# Reworking a minibinder for pyruvate formate-lyase activating enzyme

The target is bacterial pyruvate formate-lyase activating enzyme.

Target sequence: MPPLTGWVFNTQRYSLHDGAGIRTVVFLKGCPLRCAWCSNPESQHGKPEIAVDAGKCLGNTACGLCQPQCPAAALGYAPSGAIHIDRGRCRHCLQCVTHCPTRALHHFGERMTVRQVLDIVESDAIFYRRSGGGLTLSGGEPLMQGTFALALLQEAKKRNIGTLLETCGDGNWPVLREIAGYSDAIYFDVKSLDDELHRHFTLRGNRRILNNLLRLRRTFPNLPIHVRTPLIPGFNATKNAINSIVDFVLALPRVSYEILPYHRLGSDKYRLLGREYFPDEQQLQNDAAAGIIQQAKVRCGKRYGAPVSNELSV

Starting binder: NRLREMERRYKEAKKSLIKKAEEIRKIIKDGKSKDADTLIDEIMKAYEKLKKLYKELRELIFR

Co-folded model of the target and the binder:
């Protein structure tokens, strides 16, 4: 039987901020959300995605190796002479990528076996034991590759590697429940309690997300859960929006909370993928953000901040 | 200003941690695991220092 595989778009070693200790973060492709501020836009499509770095293209006059390789006739040349891709026609077969000598055409997403991923993760195991770290599954949304995500966590536990899931919570509850059973901790994103606003900025409602958080706490009373909110100008960066999230979190027993700073990371990736980047950074000053965060810290008390270990706090 | 200087210090400390971690992995791969124990202790001290720098950096960002 062929080994179980999934689509991985990045592995980040020596991560210090995606769970307790020193961790290796494995980023899985696929996401149900289309967050306007997403720092990993390459995760949103579930299959490999072709990136175009036009500046590296030798042009149609000096090259042309990729165009005959496209069975969908999706490749052409811009007036500048650089390669252009019709993303509506592209079938993501990657034939053109393998024939591009400069990697002006390259891709996000590698097909990997569970063994291949865990061999990478295990290479740093000596640091996990000393720091309380391990494997963090992230991405887009690991629930979109539920069978692969589950197998990764199971193999990690078999190798005595700590496990943490980062999730937006927008997935099938039975899948999340099974994965949570192999997670030592969950970092759970809650972006807004306003369902219509959530739909506007992420193209999905928040009701399944919030229901799944309630179900997690109910089903796993001792599982460490850390709720995070990225502070996004023009979306949730108000005292009222954040206070409503804090009140929701505080109603759940033994859940910690943290506001994540907004950063414009990943804007270059939008260019490589031919996508527009949204956020208006002129809308929020450091003083306004500090006030919102300070109020959240006061309201949460000891429940504010990432857990030092994956142990249940209070 | 102060924020930019703290970001620089954090990035430099993280690069140093990664460099030391790669050296330790090479020593272990070469079968010199006894030589690695002292270096692992140094890595854990560097990790704790980096955690402190990150906490200070976050306080500056969110003041």
């Amino acid at each position: 039987m062929p080994p179980l595989t999934g689509w991985v778009f990045n592995t980040q070693r020596y991560s210090l901020h995606d769970g307790a200790g020193i961790r290796t973060v494995v980023f899985l492709k696929g996401c149900p959300l289309r967050c306007a501020w997403c720092s990993n836009p390459e995760s949103q499509h579930g299959k490999p995605e072709i990136a175009v770095d036009a500046g590296k293209c030798l042009g149609n006059t000096a090259c042309g190796l990729c165009q005959p390789q496209c069975p969908a006739a999706a490749l052409g040349y811009a007036p500048s002479g650089a390669i252009h891709i019709d993303r509506g026609r592209c079938r993501h077969c990657l034939q053109c990528v393998t024939h591009c000598p400069t990697r002006a055409l390259h891709h996000f997403g590698e097909r990997m076996t569970v063994r291949q991923v865990l061999d990478i993760v295990e290479s740093d195991a000596i640091f996990y034991r000393r720091s309380g770290g391990g494997l963090t599954l992230s991405g887009g949304e690991p629930l979109m590759q539920g069978t692969f995500a589950l197998a990764l966590l199971q193999e990690a536990k078999k190798r005595n590697i700590g496990t943490l899931l980062e999730t937006c919570g927008d997935g099938n509850w039975p899948v999340l429940r099974e994965i949570a059973g192999y997670s030592d901790a969950i970092y759970f994103d809650v972006k807004s309690l306003d369902d219509e606003l959530h739909r506007h900025f992420t193209l999905r409602g928040n009701r399944r997300i919030l229901n799944n958080l309630l179900r997690l706490r109910r089903t796993f009373p001792n599982l460490p859960i850390h709720v995070r909110t990225p502070l996004i100008p023009g979306f949730n960066a108000t005292k009222n929006a954040i206070n409503s999230i804090v009140d929701f979190v505080l109603a759940l027993p033994r859940v910690s909370y943290e506001i994540l700073p907004y950063h414009r990371l990943g804007s270059d990736k939008y260019r490589l993928l031919g996508r527009e980047y949204f956020p208006d950074e002129q809308q929020l000053q450091n003083d306004a953000a500090a006030g919102i965060i300070q109020q959240a810290k006061v309201r949460c008390g000891k429940r504010y901040g990432a857990p030092v270990s994956n142990e249940l706090s209070v | 200003n102060r924020l930019r200087e703290m970001e620089r210090r954090y990035k430099e400390a993280k690069k140093s941690l990664i460099k030391k971690a790669e050296e330790i992995r090479k020593i272990i791969k070469d079968g010199k695991s006894k030589d690695a124990d002292t270096l692992i202790d140094e890595i854990m001290k560097a990790y704790e220092k980096l955690k402190k720098l990150y906490k200070e950096l976050r306080e500056l960002i969110f003041r």

All structures and binding changes here are a model's predictions for each variant, not measurements.

## The binder's C-terminal end

The first design carries R63→Y, and predicted affinity stays about the same. R63, in the binder's tail just past helix 2, only grazes target A290, while tyrosine packs against it. A small contact at the end of the chain probably adds little, and the starting design remains the incumbent, the best so far.

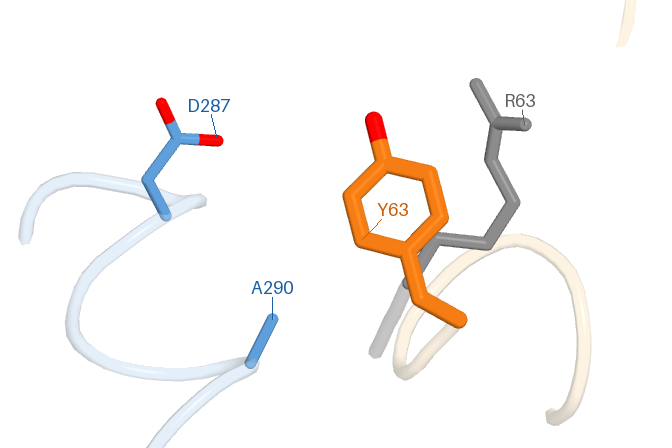
R63→Y near target D287 and A290, with the old side chain in gray, the new one in orange and target residues in blue. Throughout, dashed lines are the polar contacts of just the one model drawn; a bond that most other predictions lack is treated as absent in the text.

With E56→R, in helix 2, predicted affinity is essentially unchanged. The glutamate has no lasting contact with the target, so there is little to lose. The arginine cannot be placed reliably, and the charge reversal is not kept.

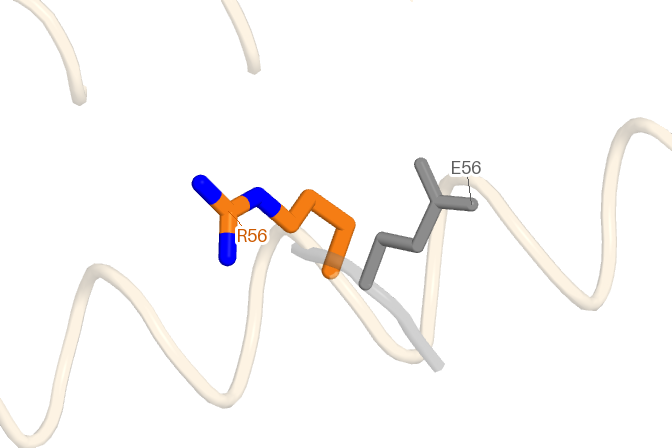
E56→R, with no target residue close enough to draw.

R58→D also leaves predicted affinity about level. From helix 2, R58 lies against target E258, forms a salt bridge with it and hydrogen bonds to the backbone of target I259. Aspartate gives all that up and merely brushes target K297. The contacts don't explain why this costs so little, and the incumbent retains R58.

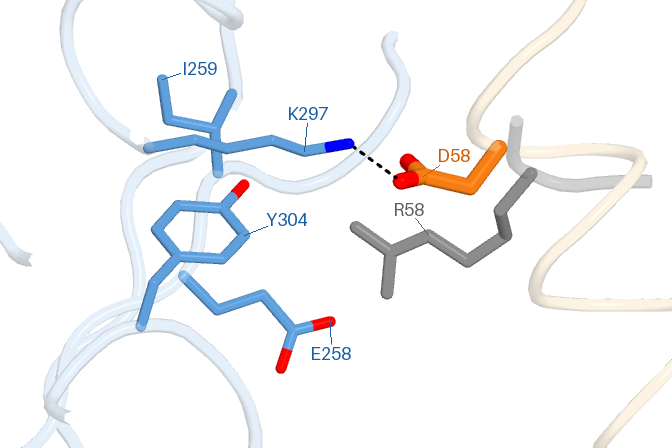
R58→D with target E258, I259, K297 and Y304.

One turn along the helix, F62→Y makes no appreciable difference to predicted affinity. Phenylalanine rests on target P261 and I293, a nonpolar patch suited to its ring. The tyrosine's position is uncertain, so we can't say what its hydroxyl does. F62 stays.

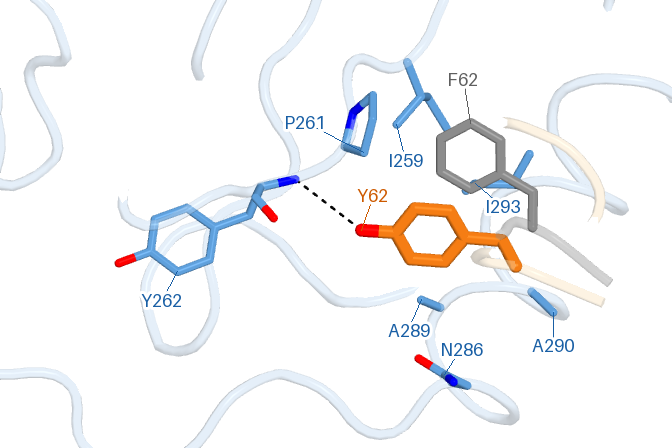
F62→Y among target residues including P261, A290 and I293.

Back in the tail, R63→K gives much the same predicted affinity as the incumbent. Lysine keeps the positive charge, but it is modelled too uncertainly to tell whether arginine's light touch on target A290 survives. It is not adopted.

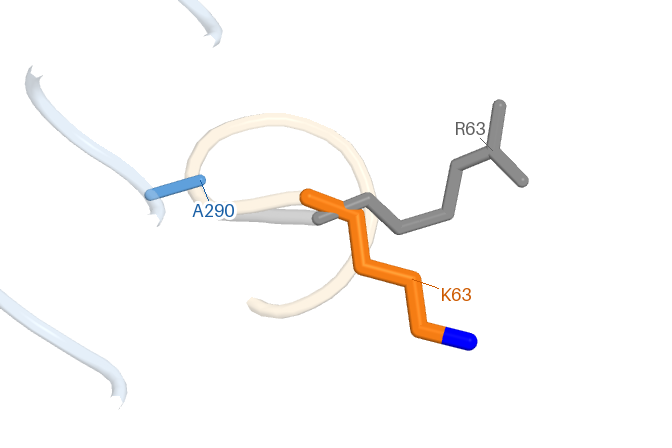
R63→K beside target A290.

The next design has R63→Q, and predicted affinity holds steady. Neutral glutamine trades the faint contact with target A290 for no consistent contact at all. Elsewhere, binder R25 loses its hydrogen bond to target Y14, apparently at little cost. The incumbent stands.

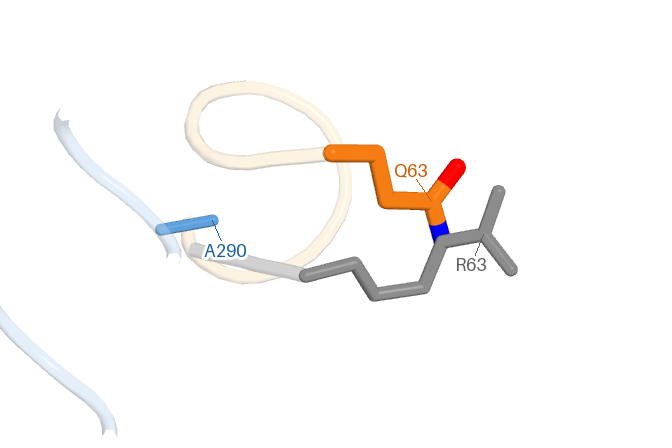
R63→Q beside target A290.

## Along helix 2 to the tail

Early in helix 2, I40→Y leaves predicted affinity roughly where it was. Isoleucine packs against target R130, whose long side chain offers nonpolar surface as well as charge. There is no dependable placement for the bulkier tyrosine, and it is not carried forward.

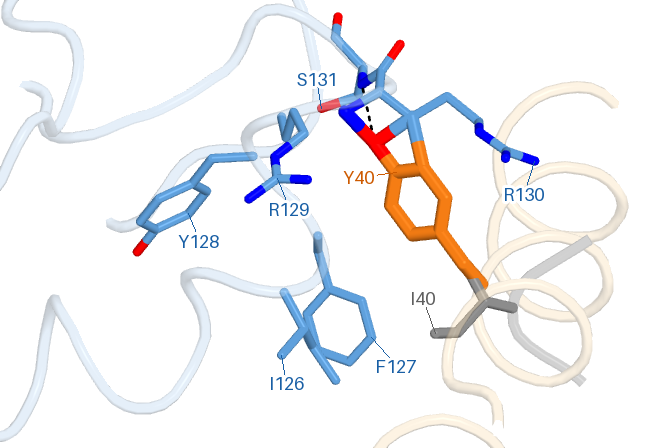
I40→Y with the target stretch from I126 to S131.

L50→V hardly moves predicted affinity. Both side chains pack against target L16, which suggests that the smaller one is enough to maintain this hydrophobic contact. Binder E22 gains packing against target Y14, while binder R25 loses its hydrogen bond to that residue. The incumbent keeps its leucine.

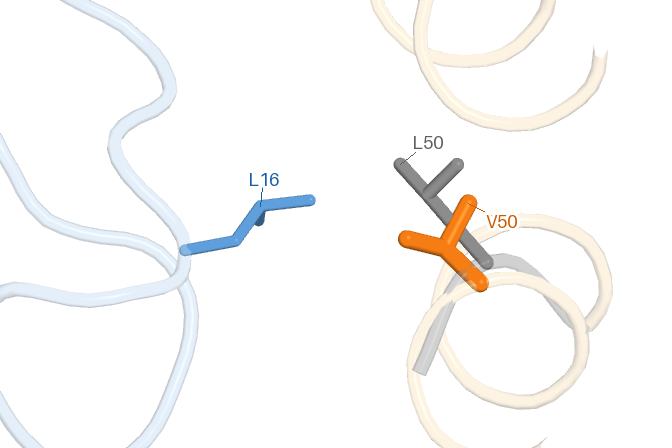
L50→V next to target L16.

With R63→E, predicted affinity is again about the same. Arginine's contact with target A290 is marginal, and where the glutamate sits is unclear. Aromatic, positive, neutral and negative replacements all fare alike here, so this position probably contributes little. The starting design is still the incumbent.

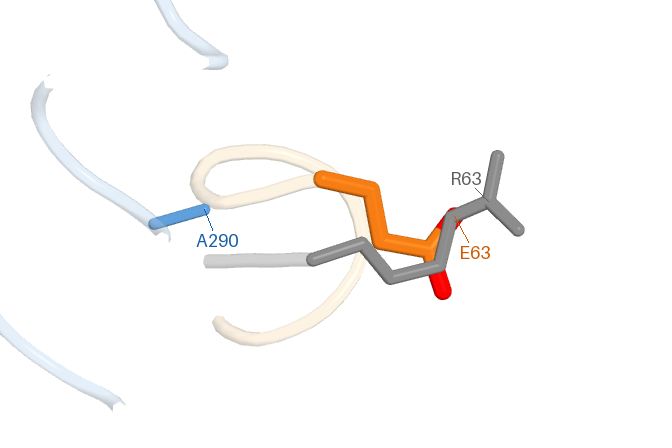
R63→E beside target A290.

## The face of helix 1

In helix 1, the substitution K14→Y increases predicted affinity. The lysine only skims Q12 and Y14 of the target. The binder's new Y14 hydrogen bonds to the backbone of the target's Y14 (the shared number is a coincidence) and packs against target L16, although binder R25 loses its hydrogen bond to target Y14.

Tyrosine plausibly suits this target loop because it offers both a ring to cover the leucine and a hydroxyl to pair with exposed backbone. This design becomes the incumbent.

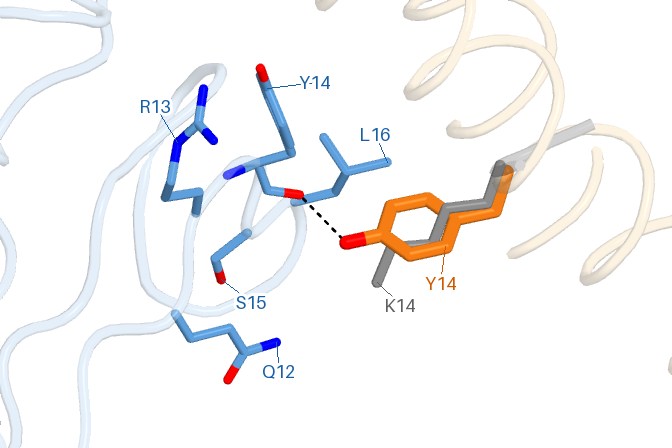
Binder K14→Y with target Q12, R13, Y14, S15 and L16.

On that background comes R25→K, and predicted affinity increases again. The arginine forms a salt bridge with target D124 and packs against target F127, but it also presses against the positively charged target R13. Lysine keeps the D124 and F127 contacts, adds packing against target I126 and hydrogen bonds to the backbone of target S123. It remains near R13 without packing against it.

The slimmer side chain may simply fit better against this target helix, though its neighbours change too. Binder Y14 gains a hydrogen bond to the backbone of target R13 and packing against target Y14. Less favorably, binder E22 comes near the like-charged target D124, and binder I24 loses contact with target F127. K25 joins Y14 in the incumbent.

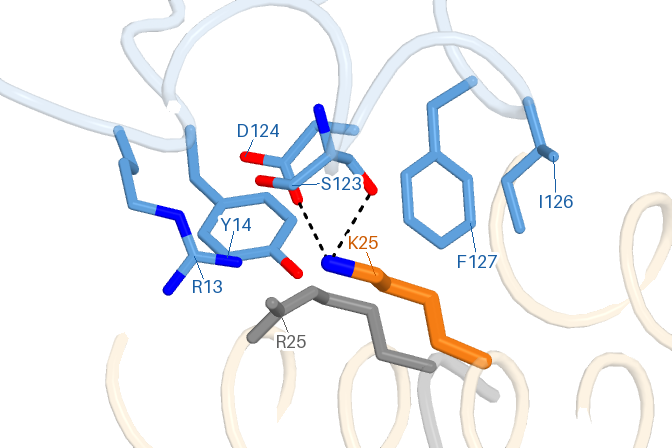
R25→K with target R13, Y14, S123, D124, I126 and F127.

## The body of helix 2

Y54→H decreases predicted affinity. Either ring packs against target H17, so the local contact alone doesn't explain the drop. Across in helix 1, however, binder Y14 stops packing against target L16, and binder E22 against target Y14. The larger, more hydrophobic tyrosine may help seat both helices on this loop, and the incumbent keeps it.

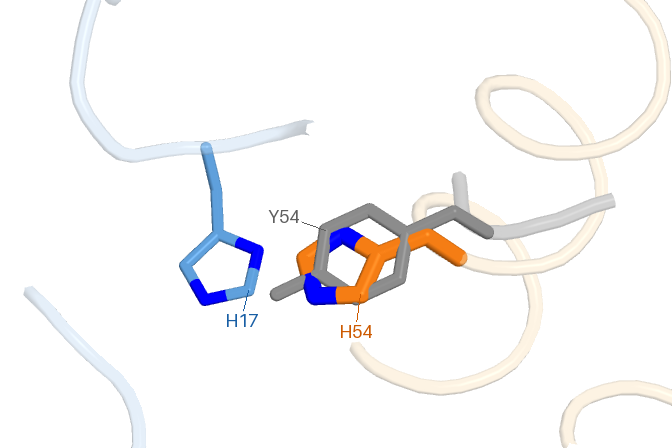
Y54→H next to target H17.

The design with I40→L shows an increase in predicted affinity. Isoleucine packs only against target R130, whereas leucine also reaches target F127. The two are the same size, but leucine branches farther from the backbone, which may bring its tip onto the ring. Tyrosine brought no gain here in the starting design, so shape seems to matter more than bulk. L40 is carried forward.

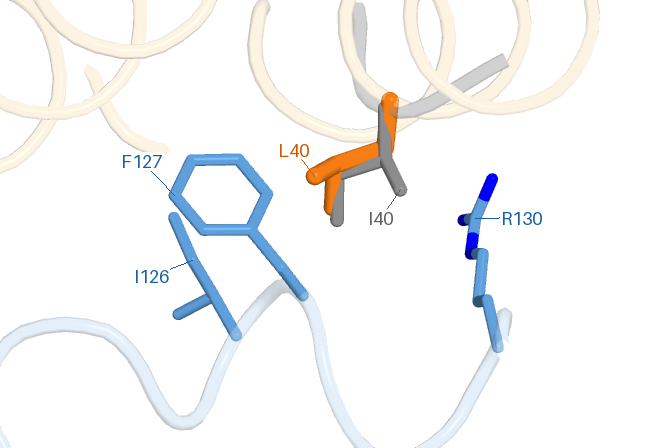
I40→L with target I126, F127 and R130.

With E48→Y, predicted affinity increases. Neither residue touches the target consistently, so the contacts offer no explanation. An indirect effect on the binder's helix or overall charge is possible, but that is speculation. This design takes over as the incumbent.

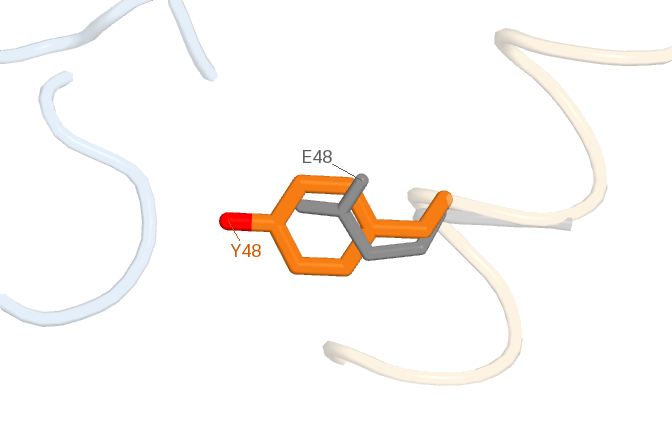
E48→Y, with no target residue near enough to be shown.

Next door, Y47→F brings a decrease in predicted affinity. Tyrosine nestles against target L16, G21 and I22 and hydrogen bonds to the G21 backbone. Phenylalanine packs against target Y14, L16 and I22 but loses G21, and binder K51 loses its hydrogen bond to the backbone of target L16.

New packing appears between binder D37 and target R130, and between binder M44 and target I22 and F127, yet it does not make up the difference. The likely reading is that the hydroxyl anchors helix 2 to the target loop. Y47 stays.

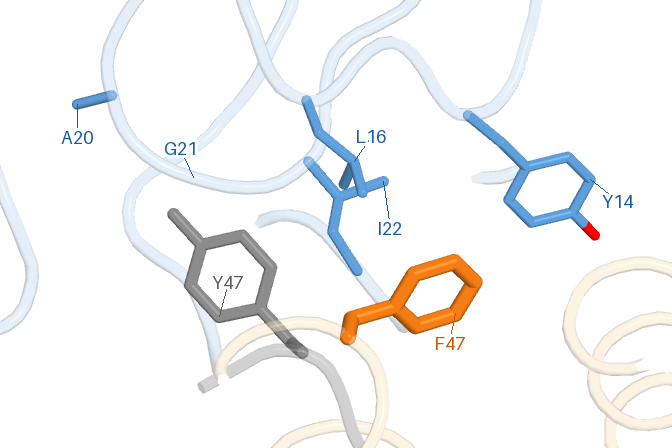
Y47→F with target Y14, L16, A20, G21 and I22.

## The interface as a whole

The best design combines K14→Y, R25→K, I40→L and E48→Y. Its predicted affinity is far higher than the starting design's, and its interface is modelled with confidence.

Final binder: NRLREMERRYKEAYKSLIKKAEEIKKIIKDGKSKDADTLLDEIMKAYYKLKKLYKELRELIFR

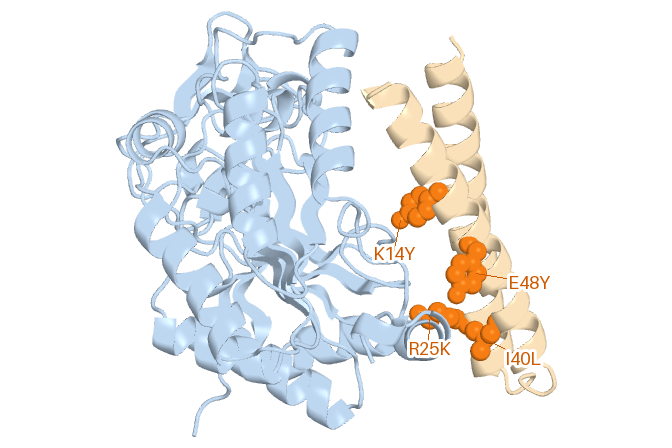
The final complex, with the target in pale blue, the binder in pale orange and side chains that differ from the start as orange spheres.

Along the target's loop residues from R13 to I22, the predictions favor tyrosines. At binder positions 14 and 47 they combine packing with hydrogen bonds to the target backbone, while binder Y10 and Y54 engage target H17. Nonpolar binder residues L17, I18 and L50 fill in around target Y14 and L16.

Against the target helix from S123 to S131, the predictions favor lysine at binder position 25, paired with target D124, and leucine at 40, reaching target F127 and R130. Binder A21, I43 and M44 add nonpolar packing, and binder D37 and D41 form salt bridges with target R130, though none of these was varied. Tyrosine is also favored over glutamate at binder position 48, for no visible reason.

The substitutions to avoid, by these predictions, are removing the hydroxyl of binder Y47 and shrinking binder Y54 to histidine. Binder R58, E59 and F62 reach a further patch around target E258, P261, I293 and K297, but nothing tried from position 56 onward appreciably shifts predicted affinity.